# Mutating a minibinder against arsenite methyltransferase

The target is arsenite methyltransferase from Candidatus Methanofastidiosa, or possibly one domain of it.

Target sequence: MQNKKHWYDGKVYGVFIDPFIRDSRKCISSLIENGSTVVDIGFGTGSLVFFLSNKCESILGIEISKKMVDYANSIKEKNNFRNVRFIHSSAEDLSKITKEKFDYAIFSLSLHEMDTTSRQNSLQEVKKIANKVIIYDYLEKYNLDAIFVEFFAGINHFKNYRSFIKNGGVEALLRDNGFELEKKASHNRLFVIVKARCK

Starting binder: MTLEEITALLREALDSDEFDEQRAANLVVAAAVARSLENPSSSDAEYFEELIDELGGDDPITRAAFEDLRRRLRR

Folding the sequences together gives this model.
């Protein structure tokens, strides 16, 4: 999302998406205990990581876009975030890049962007390196606003969104990969937040 | 065709085991136009022209839908 500016980046994007995203960081923060260790998977610009930094003992961010890693590192250095690290890697390689067992792994708006195989592989890797997972992503039913956002983001975004919903969304993905649901709440009419324990 | 009807067709297309990318794209464009007609703004015309140019193709169904939308926009 951060590697290019979408051609629809005007009134349509602003009307449909910005109001729904602005409180997600507070909701995710409420599910994490003070002093926890966290890995954020698909951190984008790092906004969530920086928001959580004061609450956590340490945070590791994983991102497949080198440009986003470089951008996030520049903000980390400029603002002196000492308990934050960013690594350019795939979530499918988590157990190769760290031997830590984190208290939480977070997927914030990153699972719907992966294809089906990558989602499954990433969740299996998370089970090796985290005690619990927090997922913030789309509700499991097609929503017209989500369709517009993902369609205008690109054909691959649209196809990944379709497969995410068609396969049953967050709950089905967690159940099929051996997670036990602890908490689920609708955040708004577009998104759900789920906390689950690795089993 | 109403927004509700287009949305129902779109959901059906997205749920199909045989995913037709072009048909789904055409239905998204139609839904975007229908949504904008319910809530018009000064930038909608430019948005629709860009969208029609970007997604228009040789598909007769798509072209007919865009031609119909263009006629409605001119009124």
């Amino acid at each position: 999302m951060q590697n290019k500016k979408h051609w629809y980046d005007g009134k349509v994007y602003g009307v449909f998406i910005d109001p729904f995203i602005r409180d997600s960081r507070k909701c995710i923060s409420s599910l994490i205990e003070n002093g926890s260790t966290v890995v954020d998977i698909g951190f984008g610009t790092g906004s969530l990581v920086f928001f959580l930094s004061n609450k956590c003992e340490s945070i590791l961010g994983i991102e497949i876009s080198k440009k986003m890693v470089d951008y996030a590192n520049s903000i980390k250095e400029k603002n002196n975030f000492r308990n934050v690290r960013f690594i350019h890697s795939s979530a499918e390689d988590l157990s190769k890049i760290t031997k830590e067992k984190f208290d939480y792994a977070i997927f914030s708006l990153s699972l719907h962007e992966m294809d089906t195989t990558s989602r499954q592989n990433s969740l299996q890797e998370v089970k090796k390196i985290a005690n619990k997972v927090i997922i913030y992503d789309y509700l499991e039913k097609y929503n017209l606003d989500a369709i517009f956002v993902e369609f205008f983001a690109g054909i691959n975004h649209f196809k990944n969104y379709r497969s995410f919903i068609k396969n049953g969304g967050v709950e089905a993905l967690l159940r099929d990969n051996g997670f036990e649901l602890e908490k689920k709440a609708s955040h708004n009419r577009l998104f759900v937040i789920v906390k689950a324990r690795c089993k | 065709m109403t927004l509700e009807e287009i949305t129902a067709l779109l959901r059906e297309a997205l749920d199909s085991d045989e995913f037709d990318e072009q048909r789904a794209a055409n239905l998204v464009v139609a839904a975007a136009v229908a949504r904008s007609l319910e809530n018009p703004s000064s930038s909608d015309a430019e948005y629709f022209e860009e969208l029609i140019d970007e997604l228009g193709g040789d598909d007769p169904i798509t072209r007919a839908a865009f031609e119909d939308l263009r006629r409605r926009l001119r009124r």

All structures and outcomes here are computed predictions, with nothing measured in a lab.

## 1. V28M

What happens when V28M lengthens a side chain in the binder's second helix?

Result: The design is predicted to bind far more weakly. Val28 nestles among target Ile147, Phe148, Phe151 and Phe158, whereas the methionine version cannot be placed reliably on the target. Both residues are hydrophobic, so the likely problem is fitting a longer chain into a snug site.

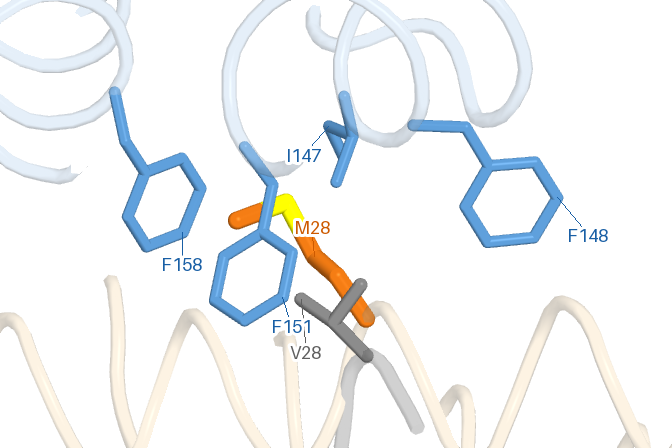
V28M is overlaid on the earlier pose, with the old side chain gray, the new one orange, and target Ile147, Phe148, Phe151 and Phe158 blue. Throughout, dashed lines are the polar contacts of just the one model drawn; the text follows the consensus of the predictions, so the two can differ.

## 2. A31Y

How does A31Y, one turn along the same helix, affect the starting design?

Result: Computed binding goes down sharply. Ala31 lies against target Leu144 and Phe148, and with tyrosine no dependable complex emerges. A methyl group lets helices approach closely, and a large ring probably holds them apart.

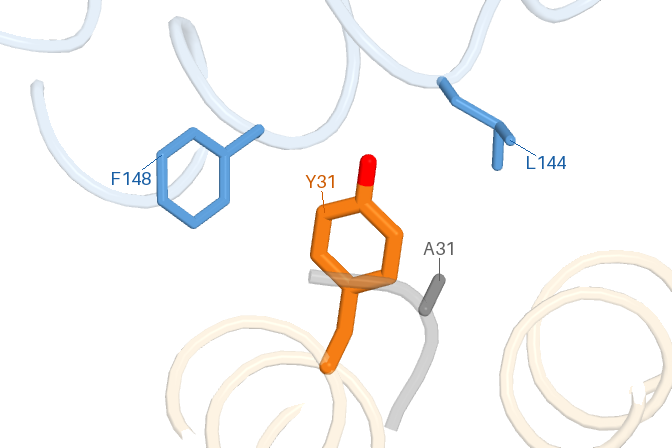
A31Y is shown with target Leu144 and Phe148.

## 3. R11W

What does R11W do in the binder's first helix?

Result: This is expected to be a stronger binder, and it becomes the working design. Arg11 only grazes target Tyr142, while Trp11 rests against Tyr142, Asn143, Leu144 and Ile147. The broad indole ring plausibly covers this largely nonpolar patch better than a flexible, charged chain.

The binder also shifts. Its Asp44 and Tyr47 reach target Trp7 and Tyr8, respectively, while its Leu14 leaves target Ile147 and its Glu21 loses a salt bridge to target Lys159.

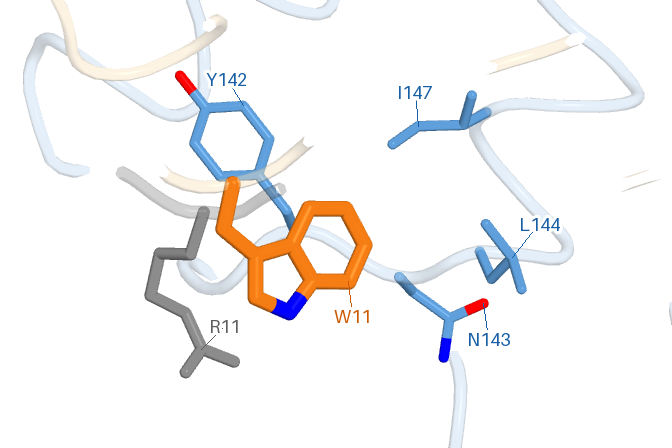
R11W appears beside target Tyr142, Asn143, Leu144 and Ile147.

## 4. T7K/S43Y/L55G

What follows from T7K/S43Y/L55G, which alters the first helix, a loop and the third helix?

Result: The combination is computed to be favorable, and all three mutations join the working design. Lys7 lies against target Leu144, which Thr7 only brushed, perhaps using the hydrocarbon part of its longer chain. Tyr43 lightly touches target Val15, where Ser43 had no stable partner. Neither leucine nor glycine at position 55 holds a target contact at this stage.

Binder Glu21 regains its salt bridge to target Lys159, and binder Asp44 leaves target Trp7. This comparison alone cannot divide the credit among the mutations.

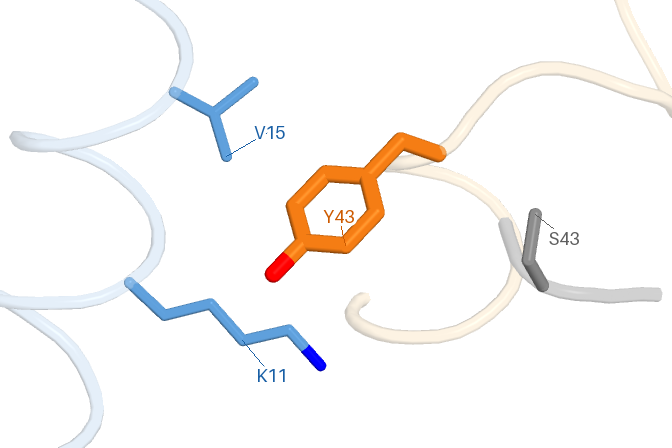
S43Y is shown near target Lys11 and Val15, with the old binder overlaid on the new pose.

## 5. L14Y

How does the working design respond to L14Y, near the end of the first helix?

Result: A much weaker binder is expected. Leu14 fits against target Tyr142, Phe158 and Arg162, and its backbone hydrogen-bonds to Tyr142 and Arg162. The tyrosine version has no trustworthy placement. Its longer, rigid ring may crowd the site and pull the backbone away from those partners.

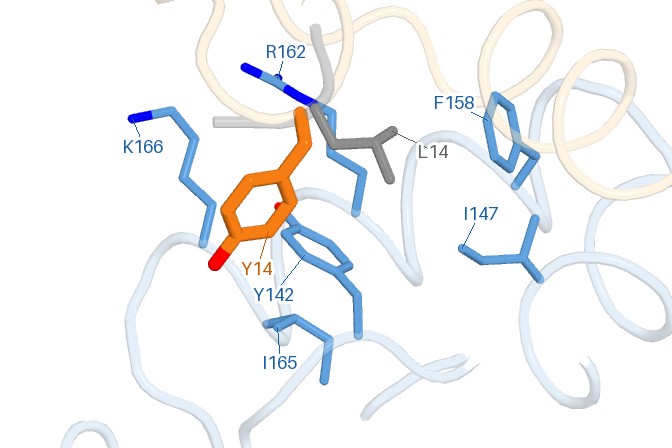
L14Y is overlaid on the earlier pose among target Tyr142, Ile147, Phe158, Arg162, Ile165 and Lys166.

## 6. V29Q

What is the effect of V29Q, which puts a polar amide on the second helix?

Result: Computed binding is essentially unchanged, so the working design keeps valine. Both side chains lean on target Phe151. The position may be open enough for glutamine to touch the ring while leaving its amide in water.

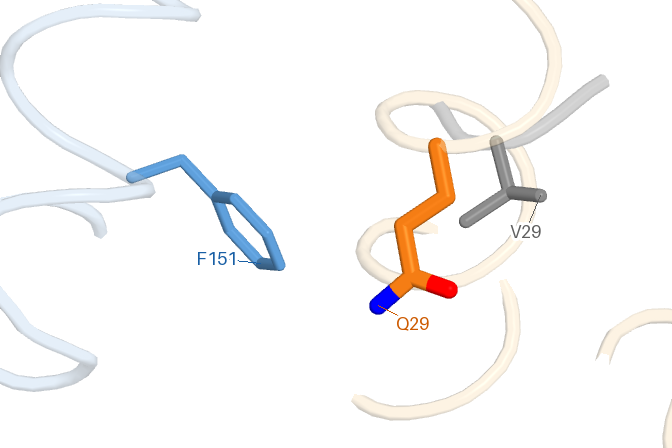
V29Q is drawn next to target Phe151.

## 7. L10M/D15Q/D59H

How does L10M/D15Q/D59H fare, with two mutations in the first helix and one in a loop?

Result: The set is computed to be strongly unfavorable. In the working design, Leu10 touches target Ile147, the Asp15 backbone hydrogen-bonds to target Lys166, and Asp59 sits against target Ile155. The variant yields no reliable complex. Methionine might disturb the fit at Ile147, but any of the three mutations could be responsible.

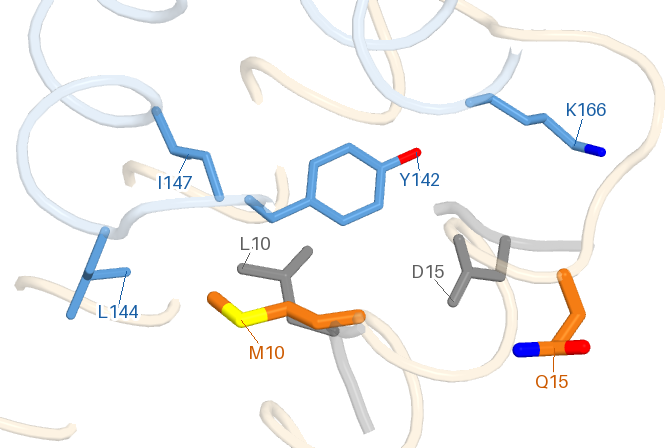
L10M and D15Q are overlaid on the earlier pose with target Tyr142, Leu144, Ile147 and Lys166.

## 8. A32L/Y43F/D58N

What comes of A32L/Y43F/D58N, which changes the second helix and two loops?

Result: Predicted binding stays about level, and the mutations are not kept. Leu32 retains alanine's contact with target Phe148 and adds Phe152. Phe43 settles against target Phe16, where tyrosine skimmed Val15, and position 58 remains without a steady partner. Binder Phe66 also meets target Phe151. The added hydrophobic contacts bring no net gain, and the contacts alone do not show why.

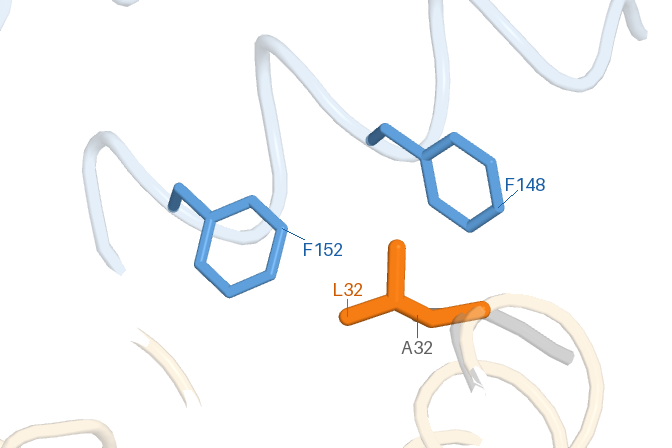
A32L is shown with target Phe148 and Phe152.

## 9. F19D

What happens with F19D, in the loop between the first two helices?

Result: Computed binding drops steeply. Phe19 lies along target Arg162, and the aspartate version finds no convincing bound arrangement. An acid might seem a natural partner for arginine, but arginine also offers a flat face and a hydrocarbon stem. The ring probably uses those surfaces and may support the binder's loop as well.

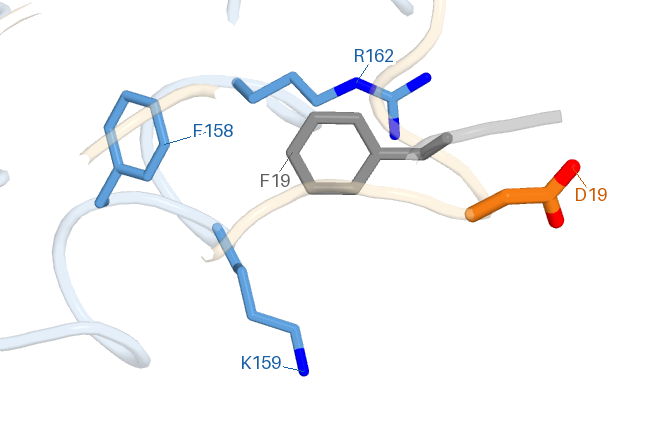
F19D is overlaid on the earlier pose beside target Phe158, Lys159 and Arg162.

## 10. V28S

How does V28S, a small polar replacement in the second helix, compare with the working design?

Result: It is predicted to bind much more weakly. Val28 presses against target Ile147, Phe148, Phe151 and Phe158, while serine only grazes the first three. The binder shifts, gaining some contacts but losing others, including that of its Ala24 with target Phe158.

Serine probably underfills the site and puts a hydroxyl in oily surroundings. Together with V28M, this suggests a need for both compact size and hydrophobicity.

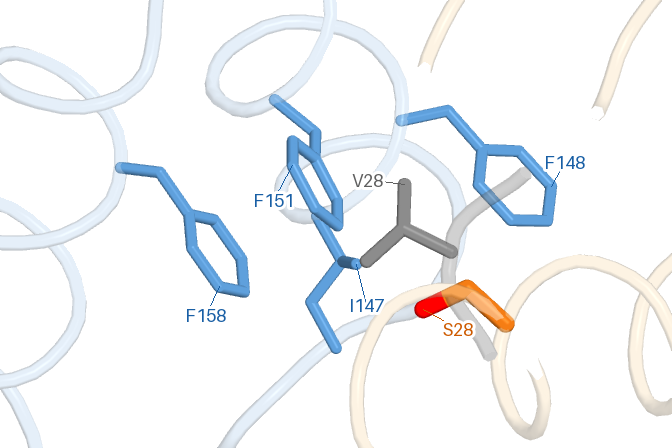
V28S appears among target Ile147, Phe148, Phe151 and Phe158.

## 11. L14Y/E50R/D58L

What does L14Y/E50R/D58L do, pairing the first-helix tyrosine with mutations in the third helix and the following loop?

Result: This is expected to be a far weaker binder. No credible complex is predicted, whereas Leu14 had engaged target Tyr142, Phe158 and Arg162. Binder Glu50 and Asp58 had no lasting target contacts to lose. Because L14Y alone causes a large loss in design 5, it is the likely cause here, and the other mutations do not rescue it.

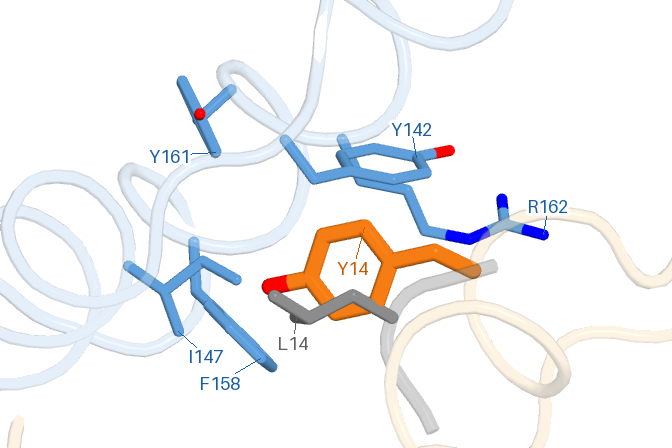
L14Y is shown with target Tyr142, Ile147, Phe158, Tyr161 and Arg162.

## 12. D58G

What is the effect of D58G, in the loop between the third and fourth helices?

Result: Computed binding goes up greatly, and Gly58 enters the working design. Neither aspartate nor glycine makes steady contact with the target, so the effect appears indirect. As the pose shifts, binder Phe19 gains target Phe158 and Lys159, and binder Ala31 gains target Leu144. Binder Asp15 loses its backbone hydrogen bond to target Lys166, and binder Val29 leaves target Phe151.

Glycine allows backbone angles that other residues resist, which may let the loop and its neighboring helices settle differently. Asparagine and leucine were tried here only alongside other mutations, so they offer no clean comparison.

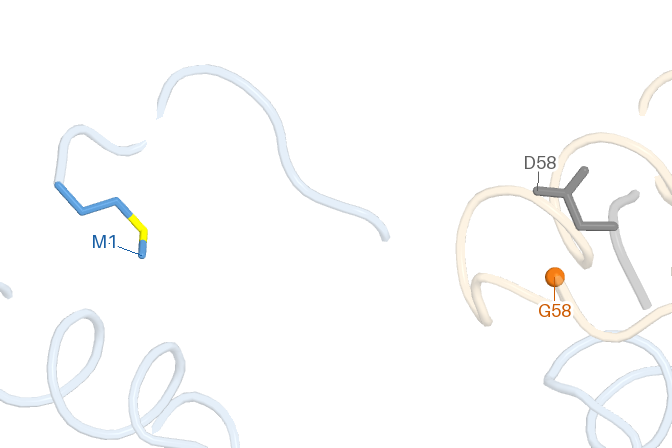
D58G is drawn with target Met1.

## 13. G55L

What happens when G55L restores the starting residue in the third helix?

Result: The reversal is computed to be unfavorable, so glycine stays. Gly55 brushes target Phe152 and Ala153, while leucine makes no stable contact. Binder Leu51 also loses target Val149, and binder Leu69 loses target Phe152. The extra bulk may disturb how these neighbors sit, which suggests that L55G contributed to the gain in design 4.

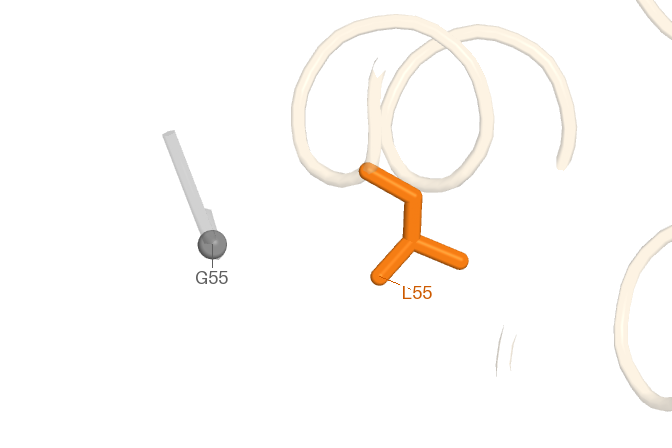
G55L is shown with the old binder overlaid on the new pose and no target residue near enough to draw.

## 14. L69Y

How does L69Y, in the binder's fourth helix, change the prediction?

Result: The design is predicted to bind far more weakly. Leu69 rests on target Phe152, but tyrosine has no steady target partner. Farther away, binder Phe19 loses target Phe158 and Lys159, and binder Glu21 loses target Ile155. Contacts return between binder Asp15 and target Lys166 and between binder Val29 and target Phe151. The ring or its hydroxyl seems to undo part of the rearrangement that came with D58G.

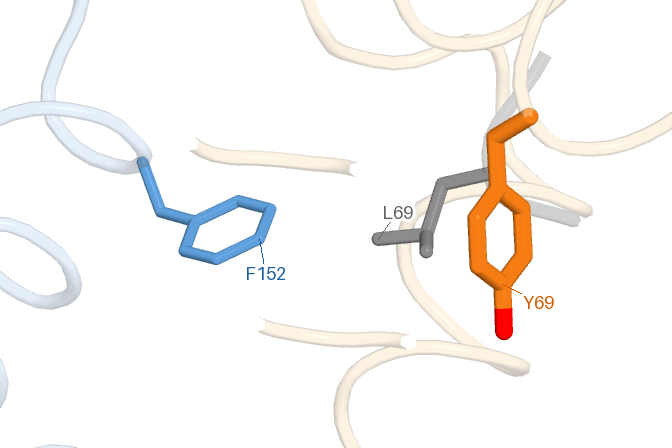
L69Y is shown near target Phe152.

## 15. L69F

What does L69F do at the same fourth-helix position?

Result: Computed binding is about the same, and the working design keeps leucine. Phe69 also lacks leucine's contact with target Phe152, although binder Ile52 gains a backbone-to-backbone hydrogen bond with that residue. Binder Ala31, Tyr47 and Leu51 lose target Leu144, Val12 and Phe148, respectively.

Since both aromatic residues give up Phe152, that loss cannot by itself explain the tyrosine result. The hydroxyl is the likelier problem, perhaps because it is costly to bury.

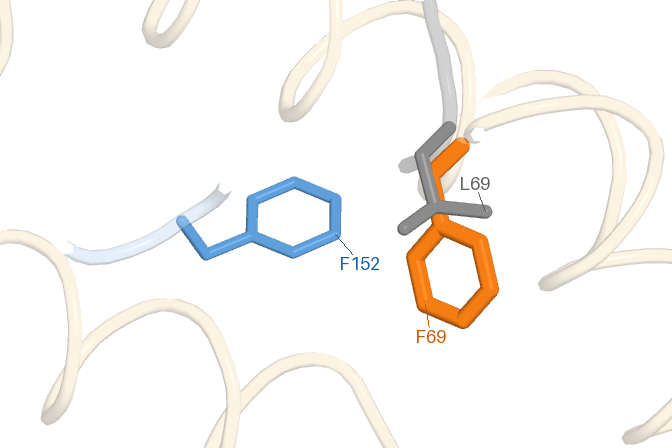
L69F is shown near target Phe152.

## The final design and what the target favors

The best design overall is design 12, which carries T7K/R11W/S43Y/L55G/D58G and is predicted to bind much more tightly than the start.

Final binder: MTLEEIKALLWEALDSDEFDEQRAANLVVAAAVARSLENPSSYDAEYFEELIDEGGGGDPITRAAFEDLRRRLRR

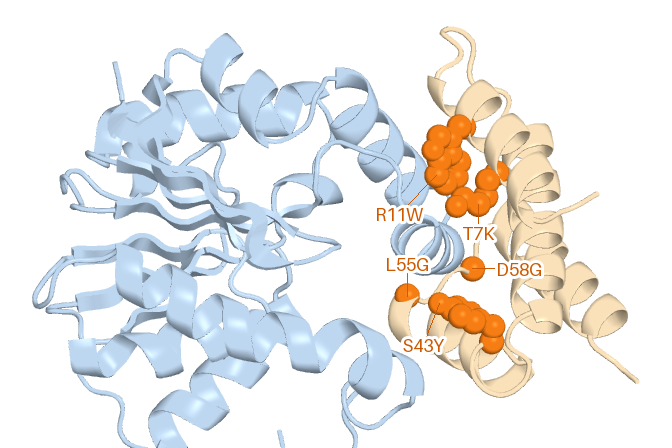
The whole final complex shows the target in pale blue and the binder in pale orange, with side chains that differ from the start as orange spheres.

The predictions favor a closely fitted hydrophobic face against target Leu144, Ile147, Phe148, Phe151, Phe152 and Phe158. On the binder, that means a compact valine at 28, a small alanine at 31 and leucine at 14, supported by Leu10, Phe48 and Leu51. Aromatic rings suit position 11, over target Tyr142, Leu144 and Ile147, and position 19, against target Phe158, Lys159 and Arg162. Position 69 accepts leucine or phenylalanine, and position 29 accepts valine or glutamine.

Around this core, the final model has salt bridges from binder Asp17, Glu21, Arg35 and Asp44 to target Lys166, Lys159, Asp145 and Lys11, respectively, though no mutation tests them directly. Glycine is favored at binder positions 55 and 58, probably because it helps other residues seat against the target.

The predictions argue against tyrosine at binder positions 14, 31 and 69, aspartate at 19, leucine at 55, and either methionine or serine at 28. Added bulk helps where there appears to be uncovered surface, as at position 11, while closely fitted sites favor side chains that match the space available.